The target is a Mov34/MPN/PAD-1 family protein from Cyanophyceae.

Target sequence: MMKASLTLQEHHYELLKELLQHDDGTEGAAYLLCGNSFIISDPWDRQEHHKFISYAVEKVPDEDVVSQSQLHITWKTDSFVKTLKQAKIRGLTVAIIHSHSDLLAFSEQDDLNEPDLVDLAKNRNGLDTNLLSLILMPSGEMIGRLSRKMCKV

Starting binder, a 75-residue minibinder: NEEEKEIIRERFRDELRDLKENFEEYLDDPDFDLDEKEEFDVEELSETEDIVFYEFENKKGDRLYLLEFEERENQ

This is the structural model for those sequences.
Amino acid sequence: MMKASLTLQEHHYELLKELLQHDDGTEGAAYLLCGNSFIISDPWDRQEHHKFISYAVEKVPDEDVVSQSQLHITWKTDSFVKTLKQAKIRGLTVAIIHSHSDLLAFSEQDDLNEPDLVDLAKNRNGLDTNLLSLILMPSGEMIGRLSRKMCKV
Amino acid sequence: NEEEKEIIRERFRDELRDLKENFEEYLDDPDFDLDEKEEFDVEELSETEDIVFYEFENKKGDRLYLLEFEERENQ
């Protein structure tokens, strides 16, 4: 059973909006480095709780971007690997965030890509490594999910 | 309704205490007002079946955002 939360500090949320919200609706991507802790029994519901807090925002560099439009963004993993190295050194968790123009949900393509990203994170940082996936809308709405379990694809 | 909002405020006060006690090293602004006695506004920015996203604003206008992920059954 998994419960998770992410606390975003105001300036990180505002920076993410600045980096990812494009006037023409083109999708963008960024990384969020997060502090983390684990509560074995949350007082409110007695469940395990993974807690995350925003620590730093890093843009996916333009040279990593392979293609982008109002419907997708695809990028090389070079910057993700660098970000994973920084996170490992500091004991942080990485969140991958991208924007959507219309859909407040993870797409089928997002679901297809996630196992490879989780595998890369675990291969670089250890089998216990978590990966957060986040989506930001033009409205400022957000959704997220935690990839704690390996999905066999 | 206001009773539901007060429950959310009480939960957020607990989150602020935890943040101050356990995450102080990650705070960019250590002067951010986390005083549990201070009243603050709560606004739900989005809700899906599995996720709730809140904005909390104190009287000074400082904000924090909380994204909660509920566990989903695999289908």

Structures and outcomes alike are computed, not measured: a model judges whether each substitution strengthens, weakens or preserves binding.

What happens to the starting design with D28A + L45I + I51S? D28, in a loop, bonds through its backbone to the target's Q9, and also hydrogen-bonds to and lies against the target's H11. L45, on strand 1, only grazes the target's Y13 and E141, while I51, on strand 2, rests against the target's I143.

The trio outperforms the starting design in silico and becomes the parent. A28 keeps the backbone bond to Q9 but loses the other bond to H11. I45 now sits against E141, and S51 stays near I143 while hydrogen-bonding to the backbone of G144. Serine's polarity probably helps there, though the trial doesn't separate the three.

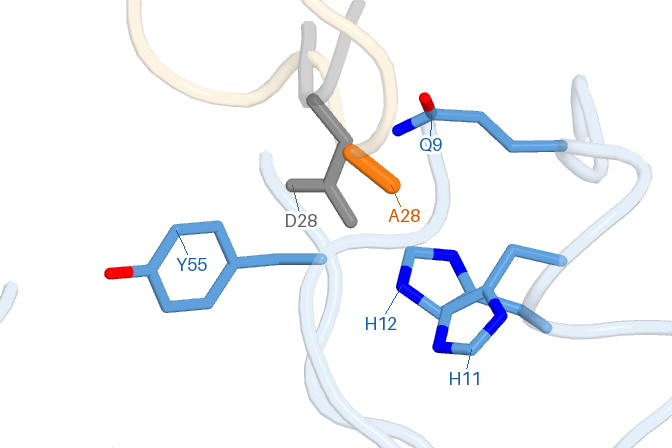
Close-up of D28A with the target's Q9, H11, H12 and Y55; the old side chain is gray, the new one orange and the target's residues blue. Each close-up shows one of several predicted models, with close polar atoms joined by dashes; the text counts only contacts that most of the models share.

Can the parent take D14Q + L19I + N74I? On helix 1, D14 hydrogen-bonds to and lies against the target's W44, and L19 rests against the target's I53. N74, on strand 4 near the end of the chain, just brushes the target's C151.

Predicted affinity rises, and all three substitutions are carried forward. I74 settles against the target's P115 and V118, and its backbone pairs with that of R148. Q14 moves to P43, and I19 has only a slight contact with T7. The likeliest contributor is nonpolar I74 meeting a nonpolar patch, but the substitutions are untested singly.

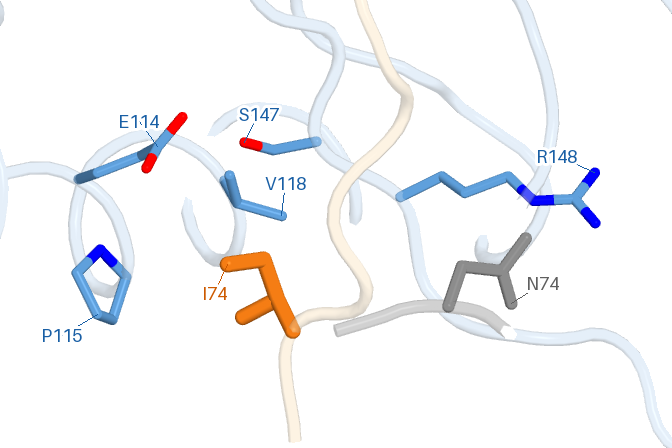
Close-up of N74I, the old binder laid onto the new pose, with the target's E114, P115, V118, S147 and R148.

How does the parent respond to Y26M + S51L + Y65L? Y26, on helix 1, touches the target's G35, I53, Y55 and L92 and bonds through its backbone to Q9. S51 holds the backbone of G144. Y65, on strand 3, pairs backbone to backbone with the target's L8 and lies against L8, E10 and Y13.

This variant ranks lower, so the parent stands. M26 keeps only I53 and Y55, L51 loses the hydrogen bond to G144, and L65 keeps its backbone pairing but touches only Y13. Leucine and methionine lack tyrosine's aromatic ring, which may be part of the cost.

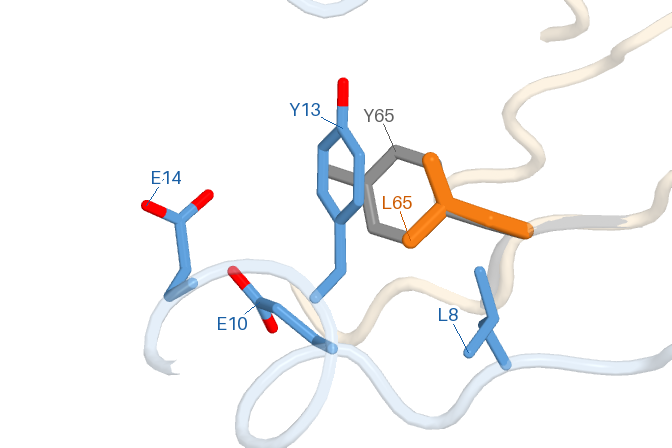
Close-up of Y65L with the target's L8, E10, Y13 and E14.

Does charge matter at two outlying spots, tested by E10L + E73K? E10, on helix 1, rests against the target's W44. E73, on strand 4, has only marginal contact with the target's R148 and M150.

The modelled interface holds level, and the parent is kept. L10 still covers W44, and K73 still just reaches R148. Neither glutamate makes a salt bridge in the parent, which may be why losing its charge matters little.

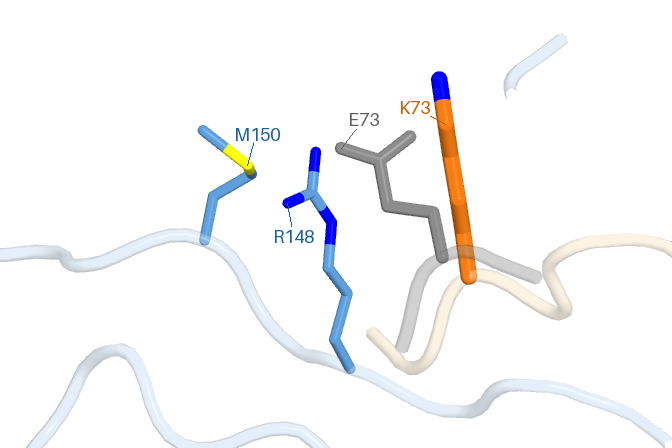
Close-up of E73K with the target's R148 and M150.

What do E15V + E70G do to the parent? E15, on helix 1, forms a salt bridge with the target's K51. E70, in the loop before strand 4, lies against the target's M1.

The pair is computed to be favorable, and both substitutions join the parent. V15 gives up the salt bridge and rests against T7, while G70 pairs backbone to backbone with L146. The binder's R72 also gains contact with D111, including a hydrogen bond to its backbone. Glycine, having no side chain, may make the pairing at 70 easier, but the two effects can't be separated.

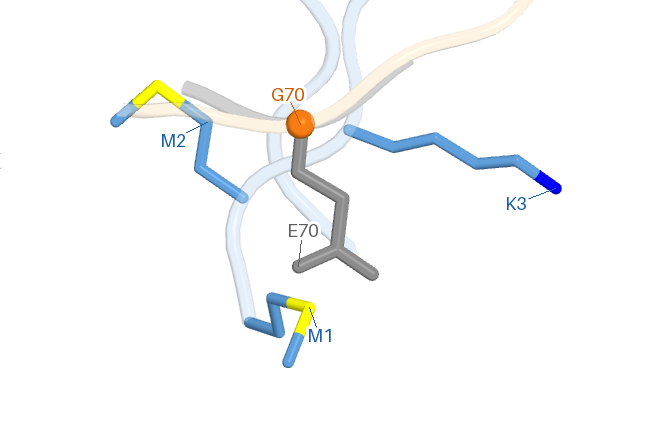
Close-up of E70G with the target's M1, M2 and K3.

Would the parent accept L27V + F53R + G70D? L27, in a loop, scarcely meets the target's Q9. F53, on strand 2, covers the target's Y13, E141 and M142, and G70 has its backbone pairing with L146.

The modelled interface deteriorates sharply, and the parent stays. R53 hydrogen-bonds to Y13 but leaves E141 and M142, D70 loses the pairing with L146, and V27 changes little. A charged arginine is probably a poor stand-in for an aromatic ring beside M142.

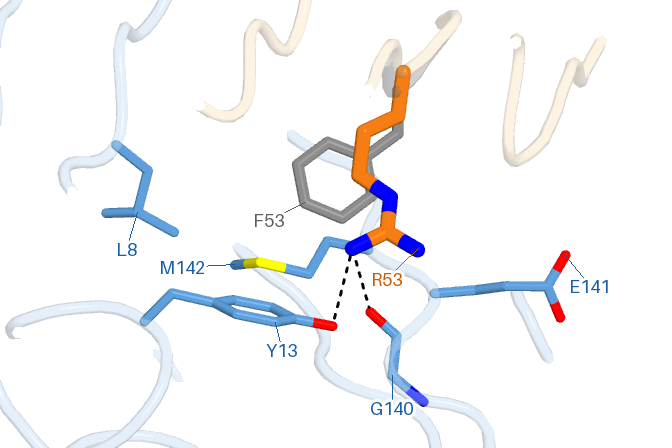
Close-up of F53R with the target's L8, Y13, G140, E141 and M142.

What becomes of the parent with D29N + F69V + E71I? D29, in a loop, hardly reaches the target's Q9. F69, on strand 3, pairs its backbone with A4 and fills a space among the target's A4, S5, L6, L132, G144, R145 and L146. E71, on strand 4, makes a salt bridge with R148 and also touches L146.

Predicted affinity falls steeply, and the substitutions are dropped. The model finds no dependable placement for this variant, so there are no new contacts to read. Losing the negative charge opposite R148 may contribute.

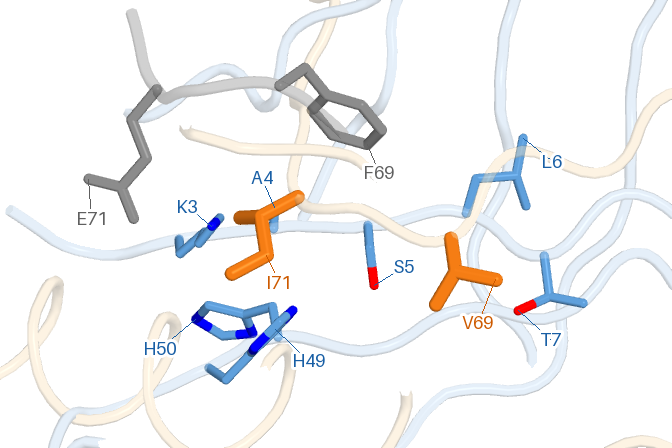
Close-up of F69V + E71I, the variant laid onto the earlier design's pose, with the target's K3, A4, S5, L6, T7, H49 and H50.

How does V15L + R63H + R72T compare with the parent? V15 rests against T7, and R63, on strand 3, against the target's E10. R72, on strand 4, has a salt bridge with E114, a hydrogen bond to the backbone of D111, and backbone pairing with L146 and R148; it also sits close to R145, a like charge.

The trio underperforms in silico, leaving the parent in place. H63 hydrogen-bonds to E10, but L15 has only a faint contact with T7, and T72 retains little beyond a touch of R145. Uncharged threonine can't replace arginine's salt bridge, a plausible part of the loss.

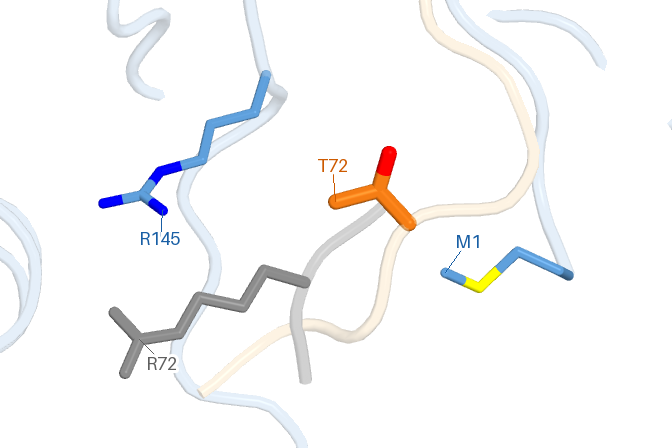
Close-up of R72T, the old binder laid onto the new pose, with the target's M1 and R145.

Can F23Y + Y65R + F69V improve the parent? F23, on helix 1, nestles among the target's G35, N36, S37, K51, F52 and I53. Y65 still lies against L8, E10 and Y13, and F69 still fills its space around A4 and L132.

The variant ranks lower and isn't carried forward. Y23 gains a hydrogen bond to the backbone of N36 but loses S37, K51 and F52. R65 gains a salt bridge with E10. V69 keeps its backbone pairing yet no longer reaches S5, L6 or L146, probably because valine is smaller.

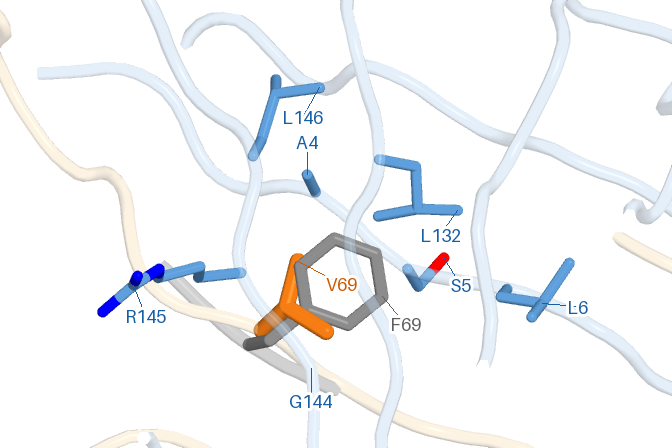
Close-up of F69V with the target's A4, S5, L6, L132, G144, R145 and L146.

What follows from V15Y + T48G + I74E in the parent? V15 meets T7, and T48, in a loop, lies against the target's L104 and I143. I74 covers the target's E114, P115, V118 and K149, its backbone pairing with R148 and M150.

The combination is computed to be strongly unfavorable, so the parent remains. Y15 gains a hydrogen bond to T7, but G48 loses L104, and E74 has no lasting contact with the target. A negative charge suits neither the nonpolar patch nor nearby E114, a likely but unisolated cause.

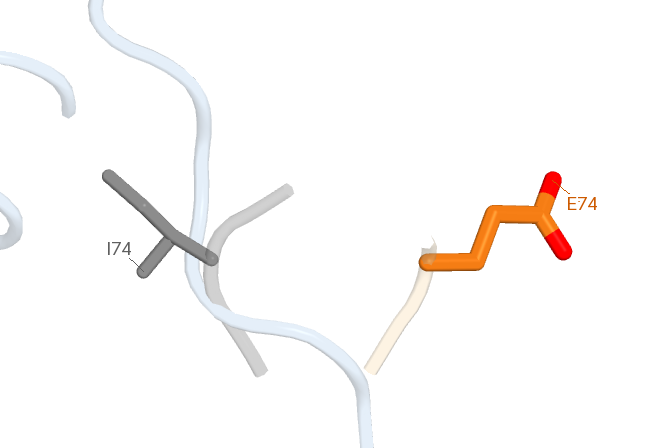
Close-up of I74E, the old binder laid onto the new pose, with no target residue close enough to be drawn.

Does the parent tolerate R63E + F69Y? R63 lies against the target's E10, and F69 occupies its mostly nonpolar surroundings on the target.

Predicted affinity drops by a large margin, and neither substitution is kept. With no reliable placement in the model, the new contacts are unknown. E63 would bring a negative charge toward negative E10, one possible reason.

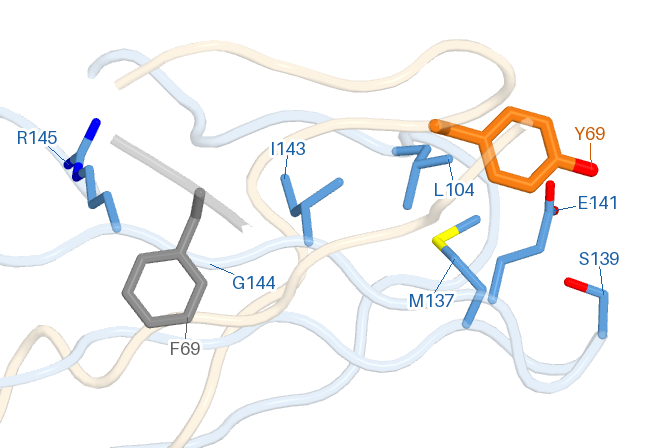
Close-up of F69Y, the variant laid onto the earlier design's pose, with the target's L104, M137, S139, E141, I143, G144 and R145.

And L27F + F69L, which exchange size between two positions? L27 just skims the target's Q9, while F69 is deeply engaged with the target around A4, L132 and L146.

The variant ranks level with the parent, which is retained. F27 now rests against Q9. L69 keeps its backbone pairing and most of its neighbors, losing L146 and gaining F52. Leucine is nonpolar and larger than valine, which may explain why it serves here.

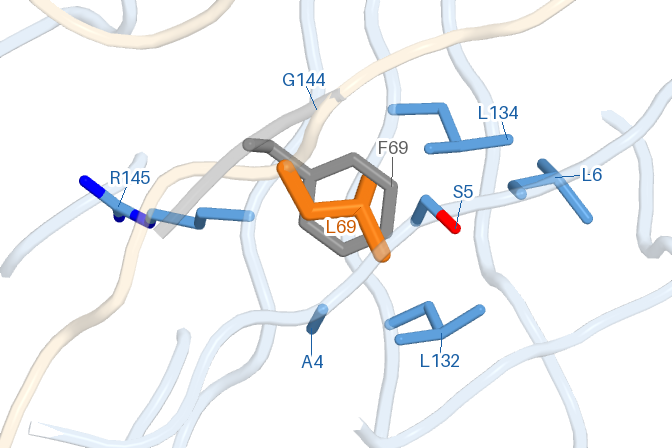
Close-up of F69L with the target's A4, S5, L6, L132, L134, G144 and R145.

What if helix 1 of the parent carries D18W + F23M? D18 has a salt bridge with the target's K51, and F23 sits among G35, N36, S37, K51, F52 and I53.

In silico, the result is a draw, and the parent is unchanged. W18 trades the salt bridge for a hydrogen bond to S37 and contact with S37, I39 and K51. M23 keeps all of F23's neighbors, plausibly because methionine is also long and nonpolar.

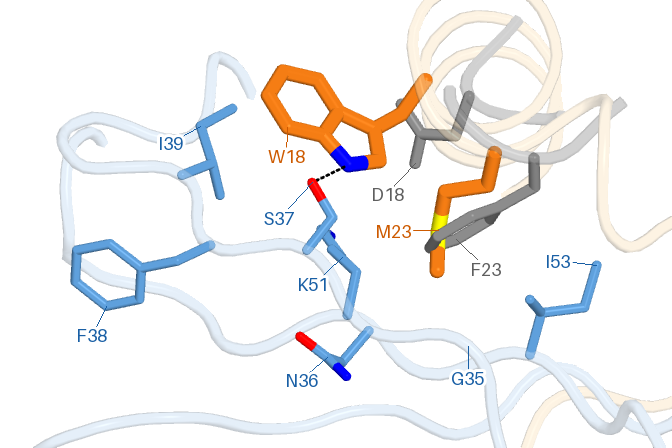
Close-up of F23M + D18W with the target's G35, N36, S37, F38, I39, K51 and I53.

Is there room in the parent for L27K + R63K + L67F? L27 barely meets Q9, and R63 lies against E10. L67, on strand 3, pairs its backbone with the target's L6 and rests against M142 and I143.

The variant ranks far lower, so the parent holds. K27 has no steady contact, and K63 stays at E10. F67 keeps its pairing and even adds L6, L134 and G144 to its neighbors. The contacts don't account for so large a fall.

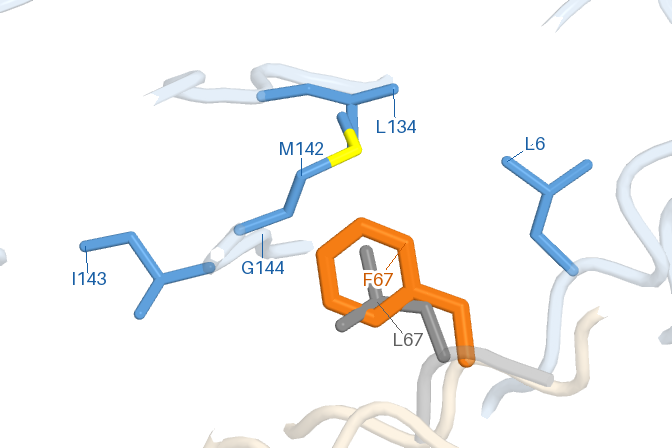
Close-up of L67F with the target's L6, L134, M142, I143 and G144.

How does the parent fare with V15A + G61W + F69A? V15 touches T7, G61, on strand 3, only grazes the target's E10, and F69 fills its space around A4 and L132.

The modelled interface worsens greatly, and the parent survives. The model gives no trustworthy position for the variant, so its contacts can't be described. Alanine is far smaller than phenylalanine and would probably leave much of the space at 69 empty.

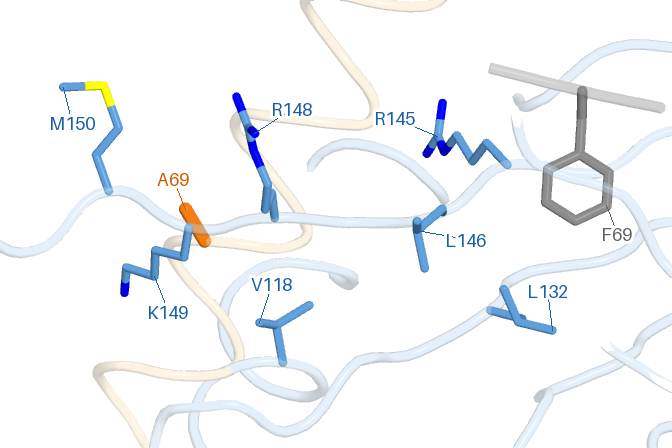
Close-up of F69A, the variant laid onto the earlier design's pose, with the target's V118, L132, R145, L146, R148, K149 and M150.

Do the gentler changes E10Q + F53Y + I74V alter the parent? E10 rests against W44, F53 against Y13, E141 and M142, and I74 against E114, P115, V118 and K149.

Predicted affinity stays essentially flat, and the parent is kept. Q10 still covers W44, Y53 loses only Y13, and V74 keeps every side-chain neighbor, though not the backbone pairing with M150. Valine, like isoleucine, is nonpolar, which probably suits this patch.

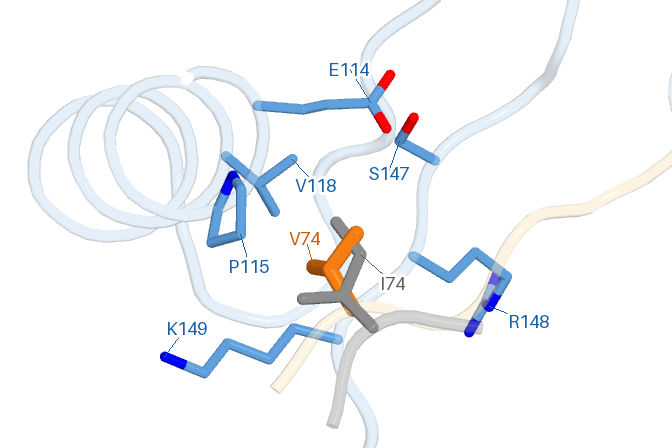
Close-up of I74V with the target's E114, P115, V118, S147, R148 and K149.

Finally, what do E10D + L27E + Y65A do? E10 lies against W44, L27 lightly touches Q9, and Y65 pairs with L8 while leaning on L8, E10 and Y13.

The trio underperforms the parent in silico and is set aside. D10 still meets W44, and E27 finds no steady contact. A65 keeps only the backbone pairing; its small side chain probably can't replace tyrosine's contacts.

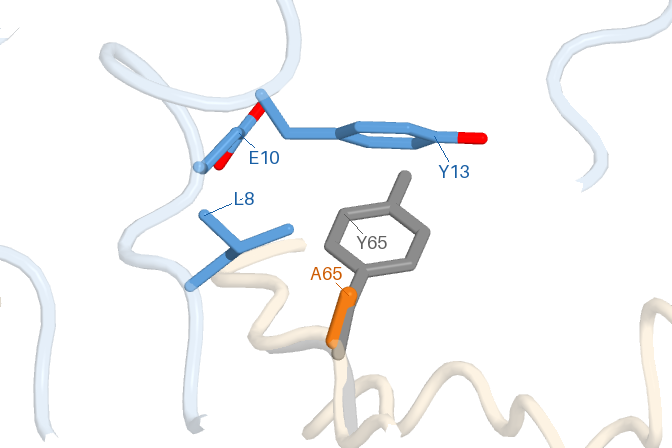
Close-up of Y65A with the target's L8, E10 and Y13.

The best design overall is therefore the parent from the E15V + E70G trial, which carries D14Q + E15V + L19I + D28A + L45I + I51S + E70G + N74I and ranks far higher in silico than the starting design: NEEEKEIIRERFRQVLRDIKENFEEYLADPDFDLDEKEEFDVEEISETEDSVFYEFENKKGDRLYLLEFGEREIQ

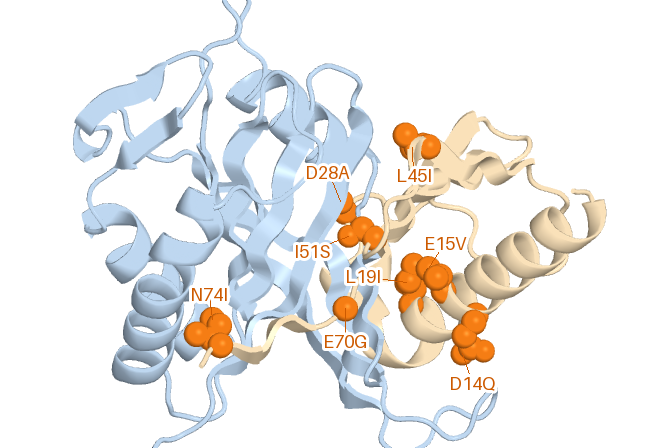
The whole final complex, target pale blue and binder pale orange, with side chains that differ from the start as orange spheres.

What, then, does this target want from a binder? The predictions favor a strand whose backbone pairs with the target's A4, L6 and L8, as F69, L67 and Y65 do. Position 69 wants a large nonpolar side chain: phenylalanine or leucine serves, while valine, alanine and tyrosine appear only in losing combinations. Position 65 favors tyrosine, since leucine, arginine and alanine all sit in variants that rank lower. Position 53 favors an aromatic residue, and 74 a branched nonpolar one; a charge at either accompanies a large loss. Position 23 accepts phenylalanine or methionine.

Charge appears useful on strand 4, where E71 faces R148 and R72 faces E114, although each was replaced only alongside other substitutions. R63, near E10, is also best left alone for now. Glycine looks suitable at 70, and serine at 51. Position 10 is more forgiving, with leucine and glutamine both holding level. The evidence at 15 and 27 is too entangled for a firm rule.